# Reading an antibody interface with an RTX protein

The starting design is an antibody Fv whose heavy chain sits against a helical stretch of the target, while its light chain reaches neighbouring loops and strands. The target belongs to the RTX family of calcium-binding cytotoxins and bacteriocins from Pseudomonadota, and may be a single domain.

Target: MTVSGDSGGRSSGDDNDSLYGGNGNDVLEGGTGNDYLSGEGGSDTYVFNSGWGQDTINNYDTTSGRSDVIAFGTGIATDQLWFRRVNADLEVSLIGSTDKTTLSNWYAGSVYHVDQFTTADGKRLSDTQVDSLVQAMASFSPPVSGQTTLPQNYRDALEGVIAANWK

Starting design: VH: EVQLVQSGAEVKKPGESLKISCKGSGYDMALGLIGWVRQMPGKGLEWMGIINIQVLLTRYSPSFQGQVTISADKSITTAYLQWSSLKASDTAMYYCAREDIKLADQPLDLWGQGTLVTVSS VL: DIVMTQTPLSSPVTLGQPASISCRSSQSLVYNWDPESLSWLQQRPGQPPRLLIYEGSKRYSGVPDRFSGSGAGTDFTLKISRVEAEDVGVYYCMQNLGDRPTFGGGTKVEIK

Predicted structure:
């Protein structure tokens, strides 16, 4: 079942939604605005396209054999995604923008993990490879707003670890 | 106890080399970065640079690029600040300070006791 | 570099009275919807600095509630509601937004 934030009959501006997948295998897409997303049980997919805003995912899911995925849409490349730990949470942001997804309690236990991240060009990152990116990216501040590509010194340090972990 | 312990005070002459250390204990250094801060006598704080101990990647303030070397030995959880040729103007207190990777919003939350370096001709 | 300007340079205060320290950054410290990357440090005489306030207004663990931070954008204030003898020292603001952190010049708080 596909669950999406409704932006159609509403005025322009902040469209903050709460989306719950429930049972079964669901596709959740908050759209624009600052949304709360929880796939709950089953194998769920969270879809993010450029302009998604600042969203929060609670992926607490004890379903046996699950495959939960965060899927980034067309135009989002692996070297544009910034991974950062804040307390118990994992943050994934699109560089040069204000788009950010907070995965609540990622570091509190693997039951909160999505199983993989994907880009539209077919690259995949497993949950077990996230910390390699977090560790390396901690060497730098995230690129400032408007910098949609990594500066050269960032690329020199990070390009290899990004390519090694996104397969 | 969570702490950063620095090597002891140094009295040196111009032109001599020096390597001072900063060792972490009581926490997982693989989750941290170590920065170095200079404080000249009677003056304020100056950020010199930082090292990510896990990946051994360093960044320097432009004022200190090429003037010092920051390094680490992650097997003994120790960061270093090194001069190849000291000048009298290097006389200062040198602090190490931590940025905990899991606390990215609280930079420099733990400080060493300082290492006084005196360089006199 | 982001330049941090502190005033006053010295703040002599009667014991038990408030103190107020200003910090101005050369550019906004608001970044990508994150809270302001502004910290306050305390350096007591003969001691290393310690973190008091982060993100403009949040108290670090173990810091007494007589210390408060406020402000936004480019203008920030540290207040001590009731100065105690142990509060003597130099206070620094620090930004951690740009390519590297920079510090204000410091404000000495002393008992008069």
């Amino acid at each position: 079942m596909t669950v999406s934030g409704d932006s159609g009959g509403r005025s322009s501006g902040d469209d903050n939604d709460s989306l719950y997948g429930g049972n079964g295998n669901d596709v959740l897409e908050g759209g624009t605005g600052n949304d709360y997303l929880s796939g709950e049980g089953g194998s769920d997919t969270y879809v993010f396209n450029s302009g998604w805003g600042q969203d929060t995912i609670n992926n607490y899911d004890t379903t046996s054999g699950r495959s939960d995925v965060i899927a980034f849409g067309t135009g989002i490349a692996t070297d544009q995604l910034w991974f950062r730990r804040v307390n118990a949470d994992l943050e994934v942001s699109l560089i040069g923008s204000t788009d950010k997804t907070t995965l609540s309690n990622w570091y509190a236990g693997s039951v909160y993990h999505v199983d993989q991240f994907t880009t539209a060009d077919g690259k995949r990152l497993s949950d077990t490879q996230v910390d390699s990116l977090v560790q390396a990216m901690a060497s730098f501040s995230p690129p400032v707003s408007g910098q949609t590509t990594l500066p050269q010194n960032y690329r020199d340090a990070l390009e290899g670890v990004i390519a090694a972990n996104w397969k | 106890e969570v702490q950063l312990v620095q090597s002891g005070a140094e009295v040196k002459k111009p032109g001599e080399s020096l390597k001072i250390s900063c060792k972490g204990s009581g926490y997982d250094m693989a989750l941290g970065l170590i920065g170095w801060v200079r404080q000249m006598p009677g003056k304020g704080l100056e950020w010199m640079g930082i090292i990510n101990i896990q990946v051994l990647l360093t960044r320097y303030s432009p004022s200190f690029q090429g003037q010092v070397t920051i390094s680490a030995d992650k097997s003994i959880t120790t960061a270093y600040l090194q001069w190849s040729s000291l000048k009298a103007s290097d006389t200062a207190m040198y602090y190490c300070a931590r940025e905990d990777i899991k606390l990215a919003d609280q930079p420099l939350d733990l400080w060493g006791q300082g290492t006084l370096v005196t360089v006199s001709s | 570099d982001i330049v941090m300007t502190q005033t006053p340079l010295s703040s002599p205060v009667t014991l038990g009275q408030p103190a107020s320290i200003s910090c101005r950054s050369s550019q906004s410290l608001v970044y990508n919807w994150d809270p302001e990357s502004l910290s306050w440090l305390q350096q007591r005489p003969g001691q290393p600095p310690r973190l008091l306030i982060y993100e403009g207004s949040k108290r670090y663990s173990g810091v007494p509630d007589r210390f408060s931070g406020s402000g936004a954008g480019t203008d920030f204030t540290l207040k001590i509601s009731r100065v105690e003898a142990e509060d003597v020292g130099v206070y620094y603001c620090m930004q951690n937004l740009g390519d590297r952190p920079t510090f204000g010049g410091g404000t000495k708080v002393e008992i008069k």

All structures and binding outcomes here are computed predictions, not measurements. Numbering runs sequentially along each chain. Binder residues are marked heavy or light; all others are the target's.

Heavy Leu33, Asn52 and Ile101 gather around the target's Gln135–Ser139 stretch. Light Tyr31 lies along target Pro142–Val144, and light Asp34 pairs with target Arg84 and Lys100. Each design is built from and compared with the reference, the best design so far.

## Heavy p.Asp105Leu

Heavy Asp105, in CDR-H3, only grazes target Asn87. Does leucine here make a weaker binder?

No, a far stronger one is predicted, and it becomes the reference. Leucine merely brushes Arg84, but heavy Gln106 gains a hydrogen bond to the Ala138 backbone and light Trp33 gains one to Glu91, while some other contacts lapse. Removing an unpaired charge may let the interface settle better.

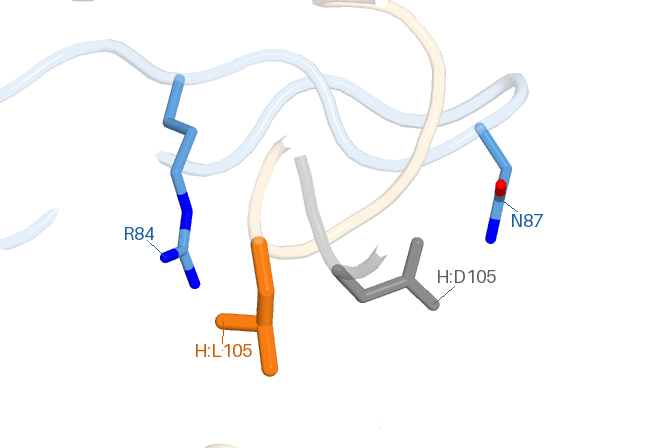
Heavy p.Asp105Leu, with the old side chain gray, the new one orange, and target Arg84 and Asn87 blue. In every panel, a dashed line is a polar contact in that particular model; the text goes by what most predictions agree on, which may be fewer bonds.

## Light p.Trp33Ser

Light Trp33, in CDR-L1, rests against target Gln54, Glu91, Ser93 and Thr98–Lys100, hydrogen-bonding to Glu91. How does serine look for binding?

Poor; predicted binding deteriorates. Serine hydrogen-bonds to target Gln54 and Lys100, but probably cannot replace the broad surface of the indole ring.

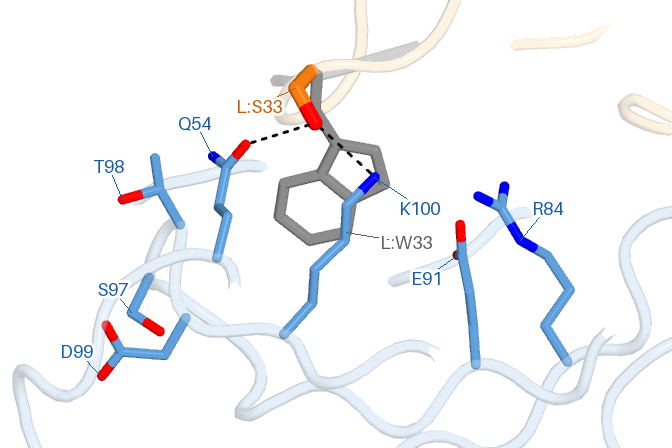
Light p.Trp33Ser, with target residues including Gln54, Glu91 and Lys100.

## Heavy p.Ile101Pro

Heavy Ile101, in CDR-H3, leans on target Ala138. What happens to binding with proline?

It is predicted to go down. Proline makes no lasting target contact, and a new contact between heavy Ala104 and target Arg84 apparently cannot compensate.

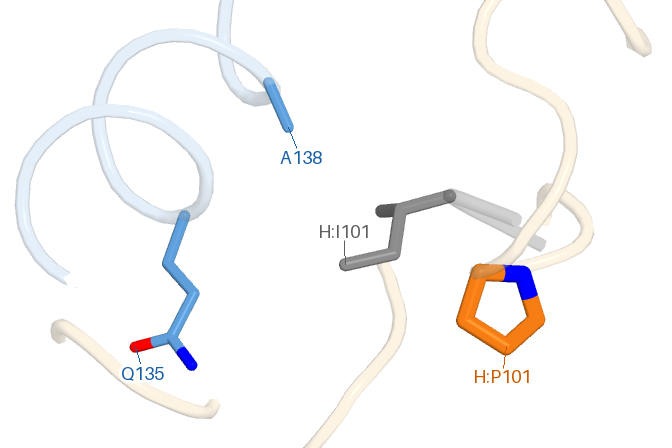
Heavy p.Ile101Pro beside target Gln135 and Ala138.

## Heavy p.Gln54Ser

Heavy Gln54, in CDR-H2, lies against target Gln135. Would a serine variant outcompete the reference?

Plausibly not; they are predicted to be evenly matched, so the reference stays. Serine hydrogen-bonds to Gln135, perhaps a fair trade for the lost packing.

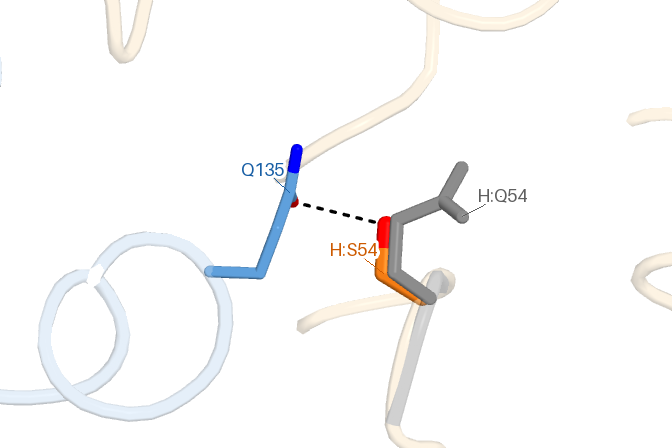
Heavy p.Gln54Ser beside target Gln135.

## Light p.Trp33Tyr

Light Trp33 covers the patch around target Glu91. Does tyrosine, a smaller aromatic residue, make a weaker binder?

Yes, weaker in the prediction. Tyrosine keeps target Gln54 and Thr98 but loses the rest, including the Glu91 hydrogen bond. Aromatic character alone seems insufficient.

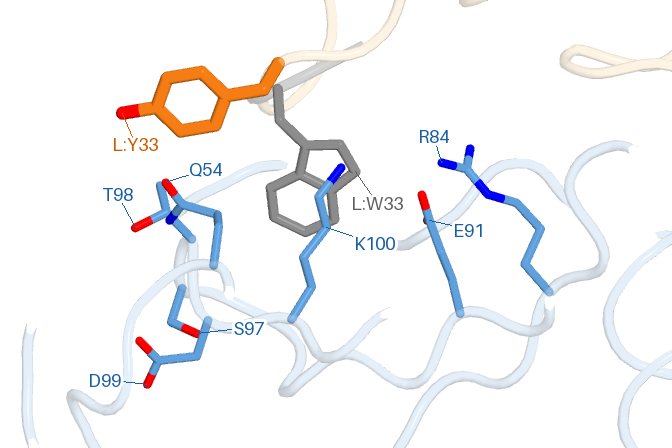
Light p.Trp33Tyr, with target residues including Gln54, Glu91 and Thr98.

## Heavy p.Ile101Ala

Heavy Ile101 offers target Ala138 a branched, nonpolar surface. How does alanine look for binding?

Unfavorable; modelled binding declines. Alanine just skims Arg85, and light Leu97 loses its backbone hydrogen bond to Ser141. As with proline, losing the Ala138 contact is a likely cause.

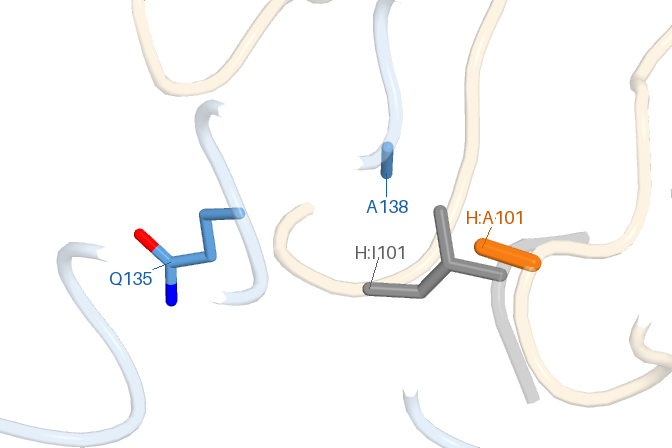
Heavy p.Ile101Ala beside target Gln135 and Ala138.

## Light p.Asp34Tyr

Light Asp34, in CDR-L1, forms a salt bridge with target Arg84, close to the like-charged Glu91. Would dropping the tyrosine variant mean missing a better binder?

No; predicted binding falls sharply. No reliable bound arrangement emerges, so the new contacts are unknown. Both the lost charge and the added bulk could matter.

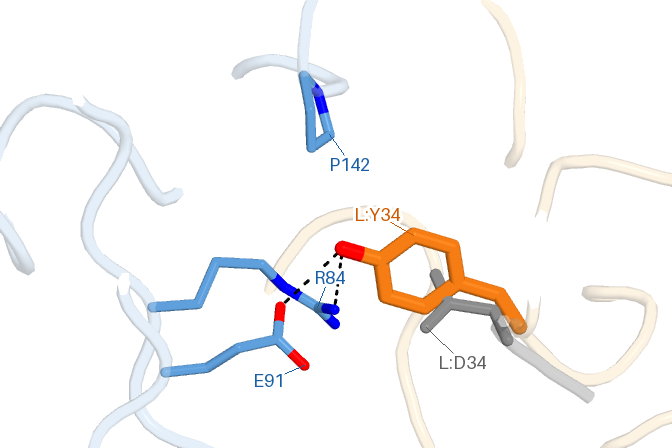
Light p.Asp34Tyr with target Arg84, Glu91 and Pro142.

## Heavy p.Asn52Leu / light p.Asp34Gly

Heavy Asn52, in CDR-H2, hydrogen-bonds to target Ser139 and the Gln135 backbone, while light Asp34 pairs with Arg84. What happens to binding with leucine and glycine in their respective places?

It is expected to drop steeply, and the binder cannot be placed with confidence. Both substitutions remove polar groups that held the target, so neither can be blamed alone.

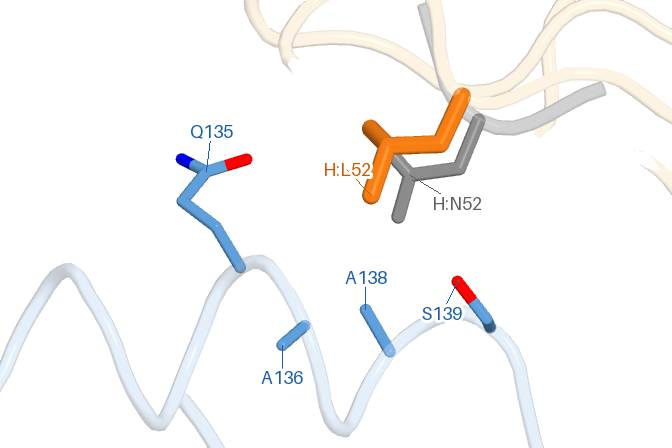
Heavy p.Asn52Leu, with the variant overlaid on the reference pose, beside target Gln135, Ala136, Ala138 and Ser139.

## Light p.Leu97Pro

Light Leu97, in CDR-L3, hydrogen-bonds through its backbone to target Ser141. Would a proline variant outcompete the reference?

No, it is predicted to lose. Proline finds no stable contact, and light Trp33 loses touch with target Glu91 and Asp99. The rigid ring may reshape this loop and disturb its neighbour.

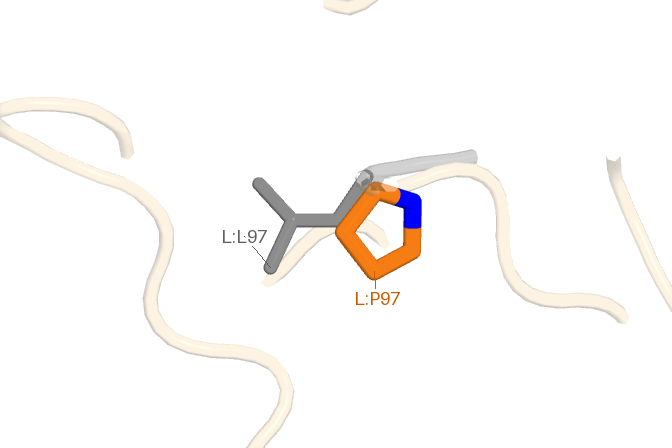
Light p.Leu97Pro, with no target residue near enough to draw.

## Light p.Tyr31Leu / p.Asp34Gln

In CDR-L1, light Tyr31 lines target Pro142–Val144 and hydrogen-bonds to the Pro143 backbone, while light Asp34 holds Arg84. Would skipping this leucine and glutamine pair mean missing a better binder?

No; computed binding is far worse, with no trustworthy pose to inspect. Losing the salt bridge is a plausible contributor, but this design cannot separate the two substitutions.

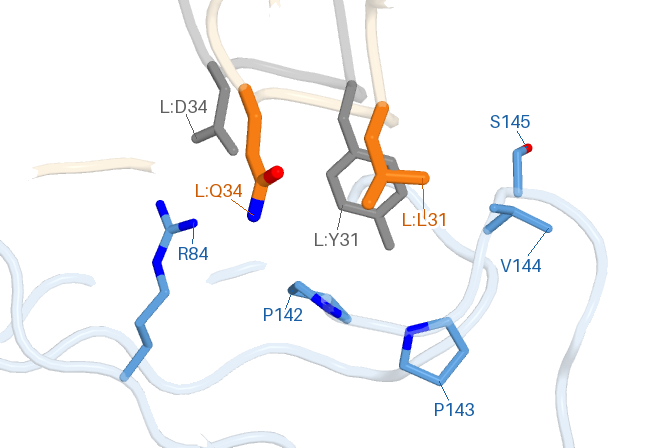
Light p.Tyr31Leu / p.Asp34Gln with target Arg84 and Pro142–Ser145.

## Heavy p.Leu33Asp

Heavy Leu33, in CDR-H1, sits against target Ala138. Does aspartate make a weaker binder?

Yes, a much weaker one is predicted. Aspartate hydrogen-bonds to Ser139 instead, and heavy Asn52 loses its own bond to that serine. Burying a charge in place of a nonpolar contact is probably costly.

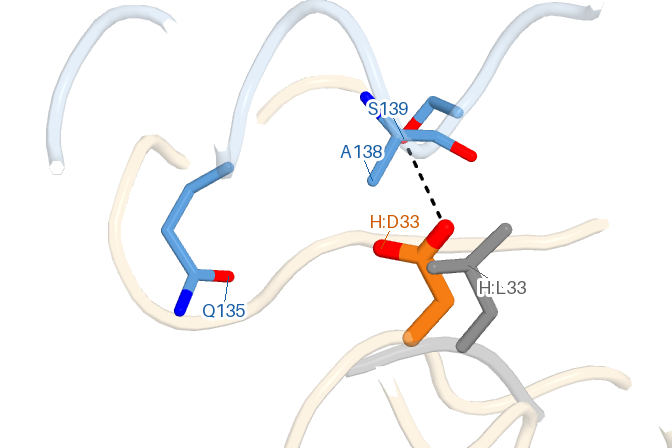
Heavy p.Leu33Asp beside target Gln135, Ala138 and Ser139.

## Light p.Trp33Ala

Light Trp33 spreads its ring across target Gln54, Glu91 and their neighbours. How does alanine look for binding?

Poor; modelled binding weakens. The methyl group hardly reaches target Gln54 and Lys100. Together with serine and tyrosine, this suggests that the patch rewards tryptophan's size and hydrogen bond.

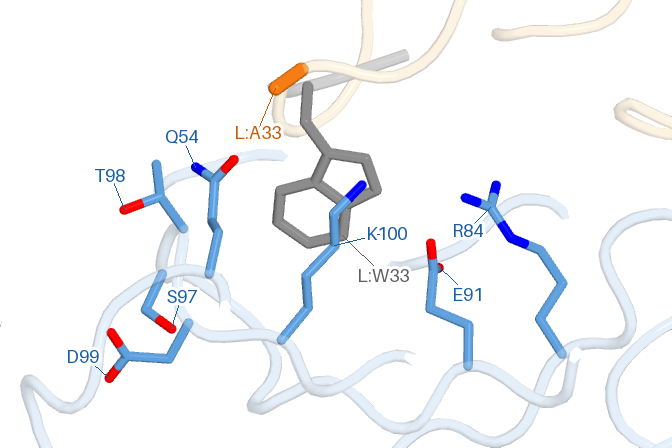
Light p.Trp33Ala, with target residues including Gln54, Glu91 and Lys100.

## Heavy p.Leu57Ile / p.Gln106Arg

Heavy Leu57, in CDR-H2, touches target Ser139, Phe140 and Ala157. Heavy Gln106, in CDR-H3, hydrogen-bonds to the Ala138 backbone. Would the isoleucine and arginine variant outcompete the reference?

Yes, it is predicted to, and it becomes the new reference. Both positions keep their contacts, while heavy Ala104 now meets target Arg84 and Val86, and light Asn32 hydrogen-bonds to Ser145. A closer overall fit may explain the gain, but neither substitution can take sole credit.

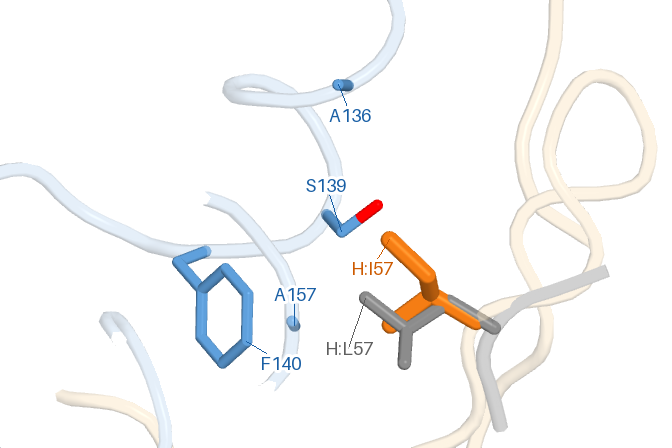
Heavy p.Leu57Ile with target Ala136, Ser139, Phe140 and Ala157.

## Light p.Tyr31Lys

Light Tyr31 now rests on target Pro142 and Val144 and hydrogen-bonds to the Pro143 backbone. What happens to binding with lysine?

Predicted binding stays about level, and the reference is kept. Lysine touches Val144 and bonds to the Pro142 backbone, so its long chain and polar tip may do much the same job.

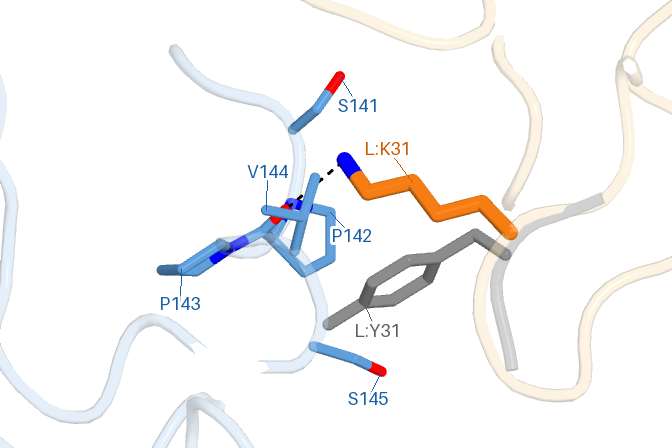
Light p.Tyr31Lys along target Ser141–Ser145.

## Light p.Asp34Ser

Light Asp34 still forms its salt bridge with target Arg84. Would leaving out the serine variant mean missing a better binder?

No; predicted binding declines. Serine hydrogen-bonds to Arg84, probably a poor substitute for a charge pair. Heavy Ala104 also loses its packing, and light Trp33 its bond to Glu91.

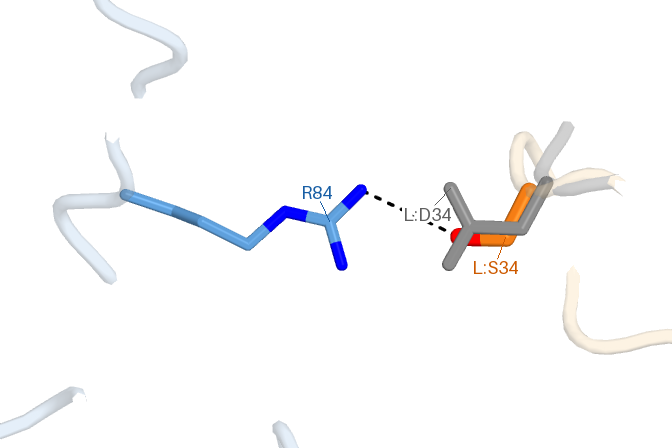
Light p.Asp34Ser beside target Arg84.

## Light p.Asp99Gly

Light Asp99, in CDR-L3, makes only glancing contact with target Tyr154. Does glycine make a weaker binder?

No, a stronger one is predicted, and the substitution is kept. Glycine only brushes Ser141; heavy Arg106 settles against Ala138, while heavy Ile57 leaves Ala157. These contacts do not clearly explain the gain, though shedding an unpaired charge or freeing the loop might.

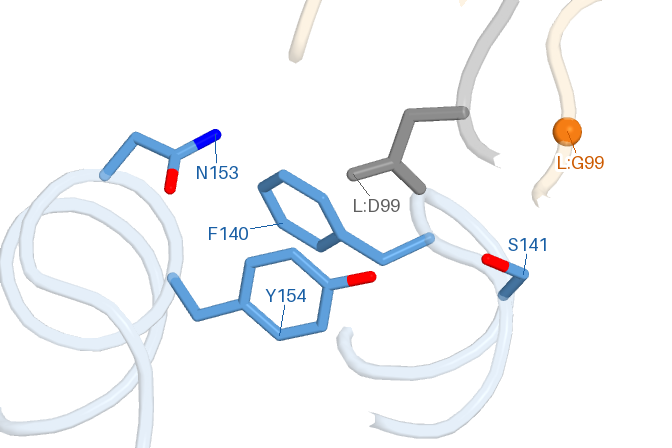
Light p.Asp99Gly with target Phe140, Ser141, Asn153 and Tyr154.

## Heavy p.Leu57Ile / p.Asp105Leu / p.Gln106Arg with light p.Asp99Gly

This combination is the best of the series, predicted to bind far better than the start, with a confidently modelled interface.

Final design: VH: EVQLVQSGAEVKKPGESLKISCKGSGYDMALGLIGWVRQMPGKGLEWMGIINIQVLITRYSPSFQGQVTISADKSITTAYLQWSSLKASDTAMYYCAREDIKLALRPLDLWGQGTLVTVSS VL: DIVMTQTPLSSPVTLGQPASISCRSSQSLVYNWDPESLSWLQQRPGQPPRLLIYEGSKRYSGVPDRFSGSGAGTDFTLKISRVEAEDVGVYYCMQNLGGRPTFGGGTKVEIK

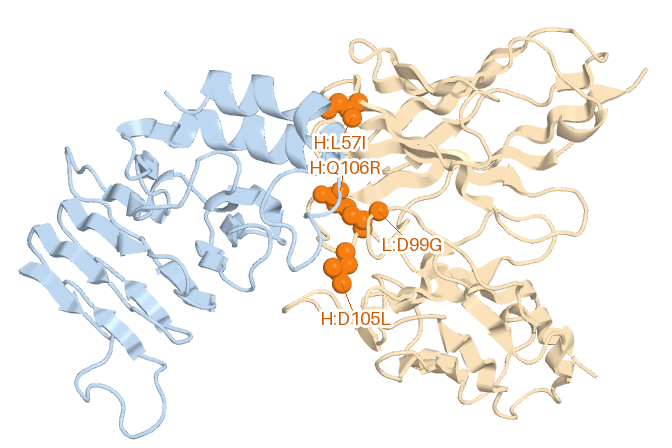
The final complex, with the target pale blue, the binder pale orange and side chains that differ from the start as orange spheres.

## What this target wants

At the target helix, the predictions favor sizeable nonpolar side chains at heavy 33 and 101, against Ala138. Heavy Asn52 supplies hydrogen bonds nearby, though it is never changed alone, and heavy Ile57 and Arg106 are favored as a pair. On the strands, the predictions favor tryptophan at light 33, over target Glu91, and aspartate at light 34, facing Arg84. Heavy 54 tolerates serine, and light 31 tolerates lysine.

Where aspartate has no charged partner, neutral replacements fare better: leucine at heavy 105 and glycine at light 99. The predictions argue against aspartate at heavy 33, smaller side chains at light 33 or heavy 101, proline at light 97, and giving up the salt bridge to target Arg84.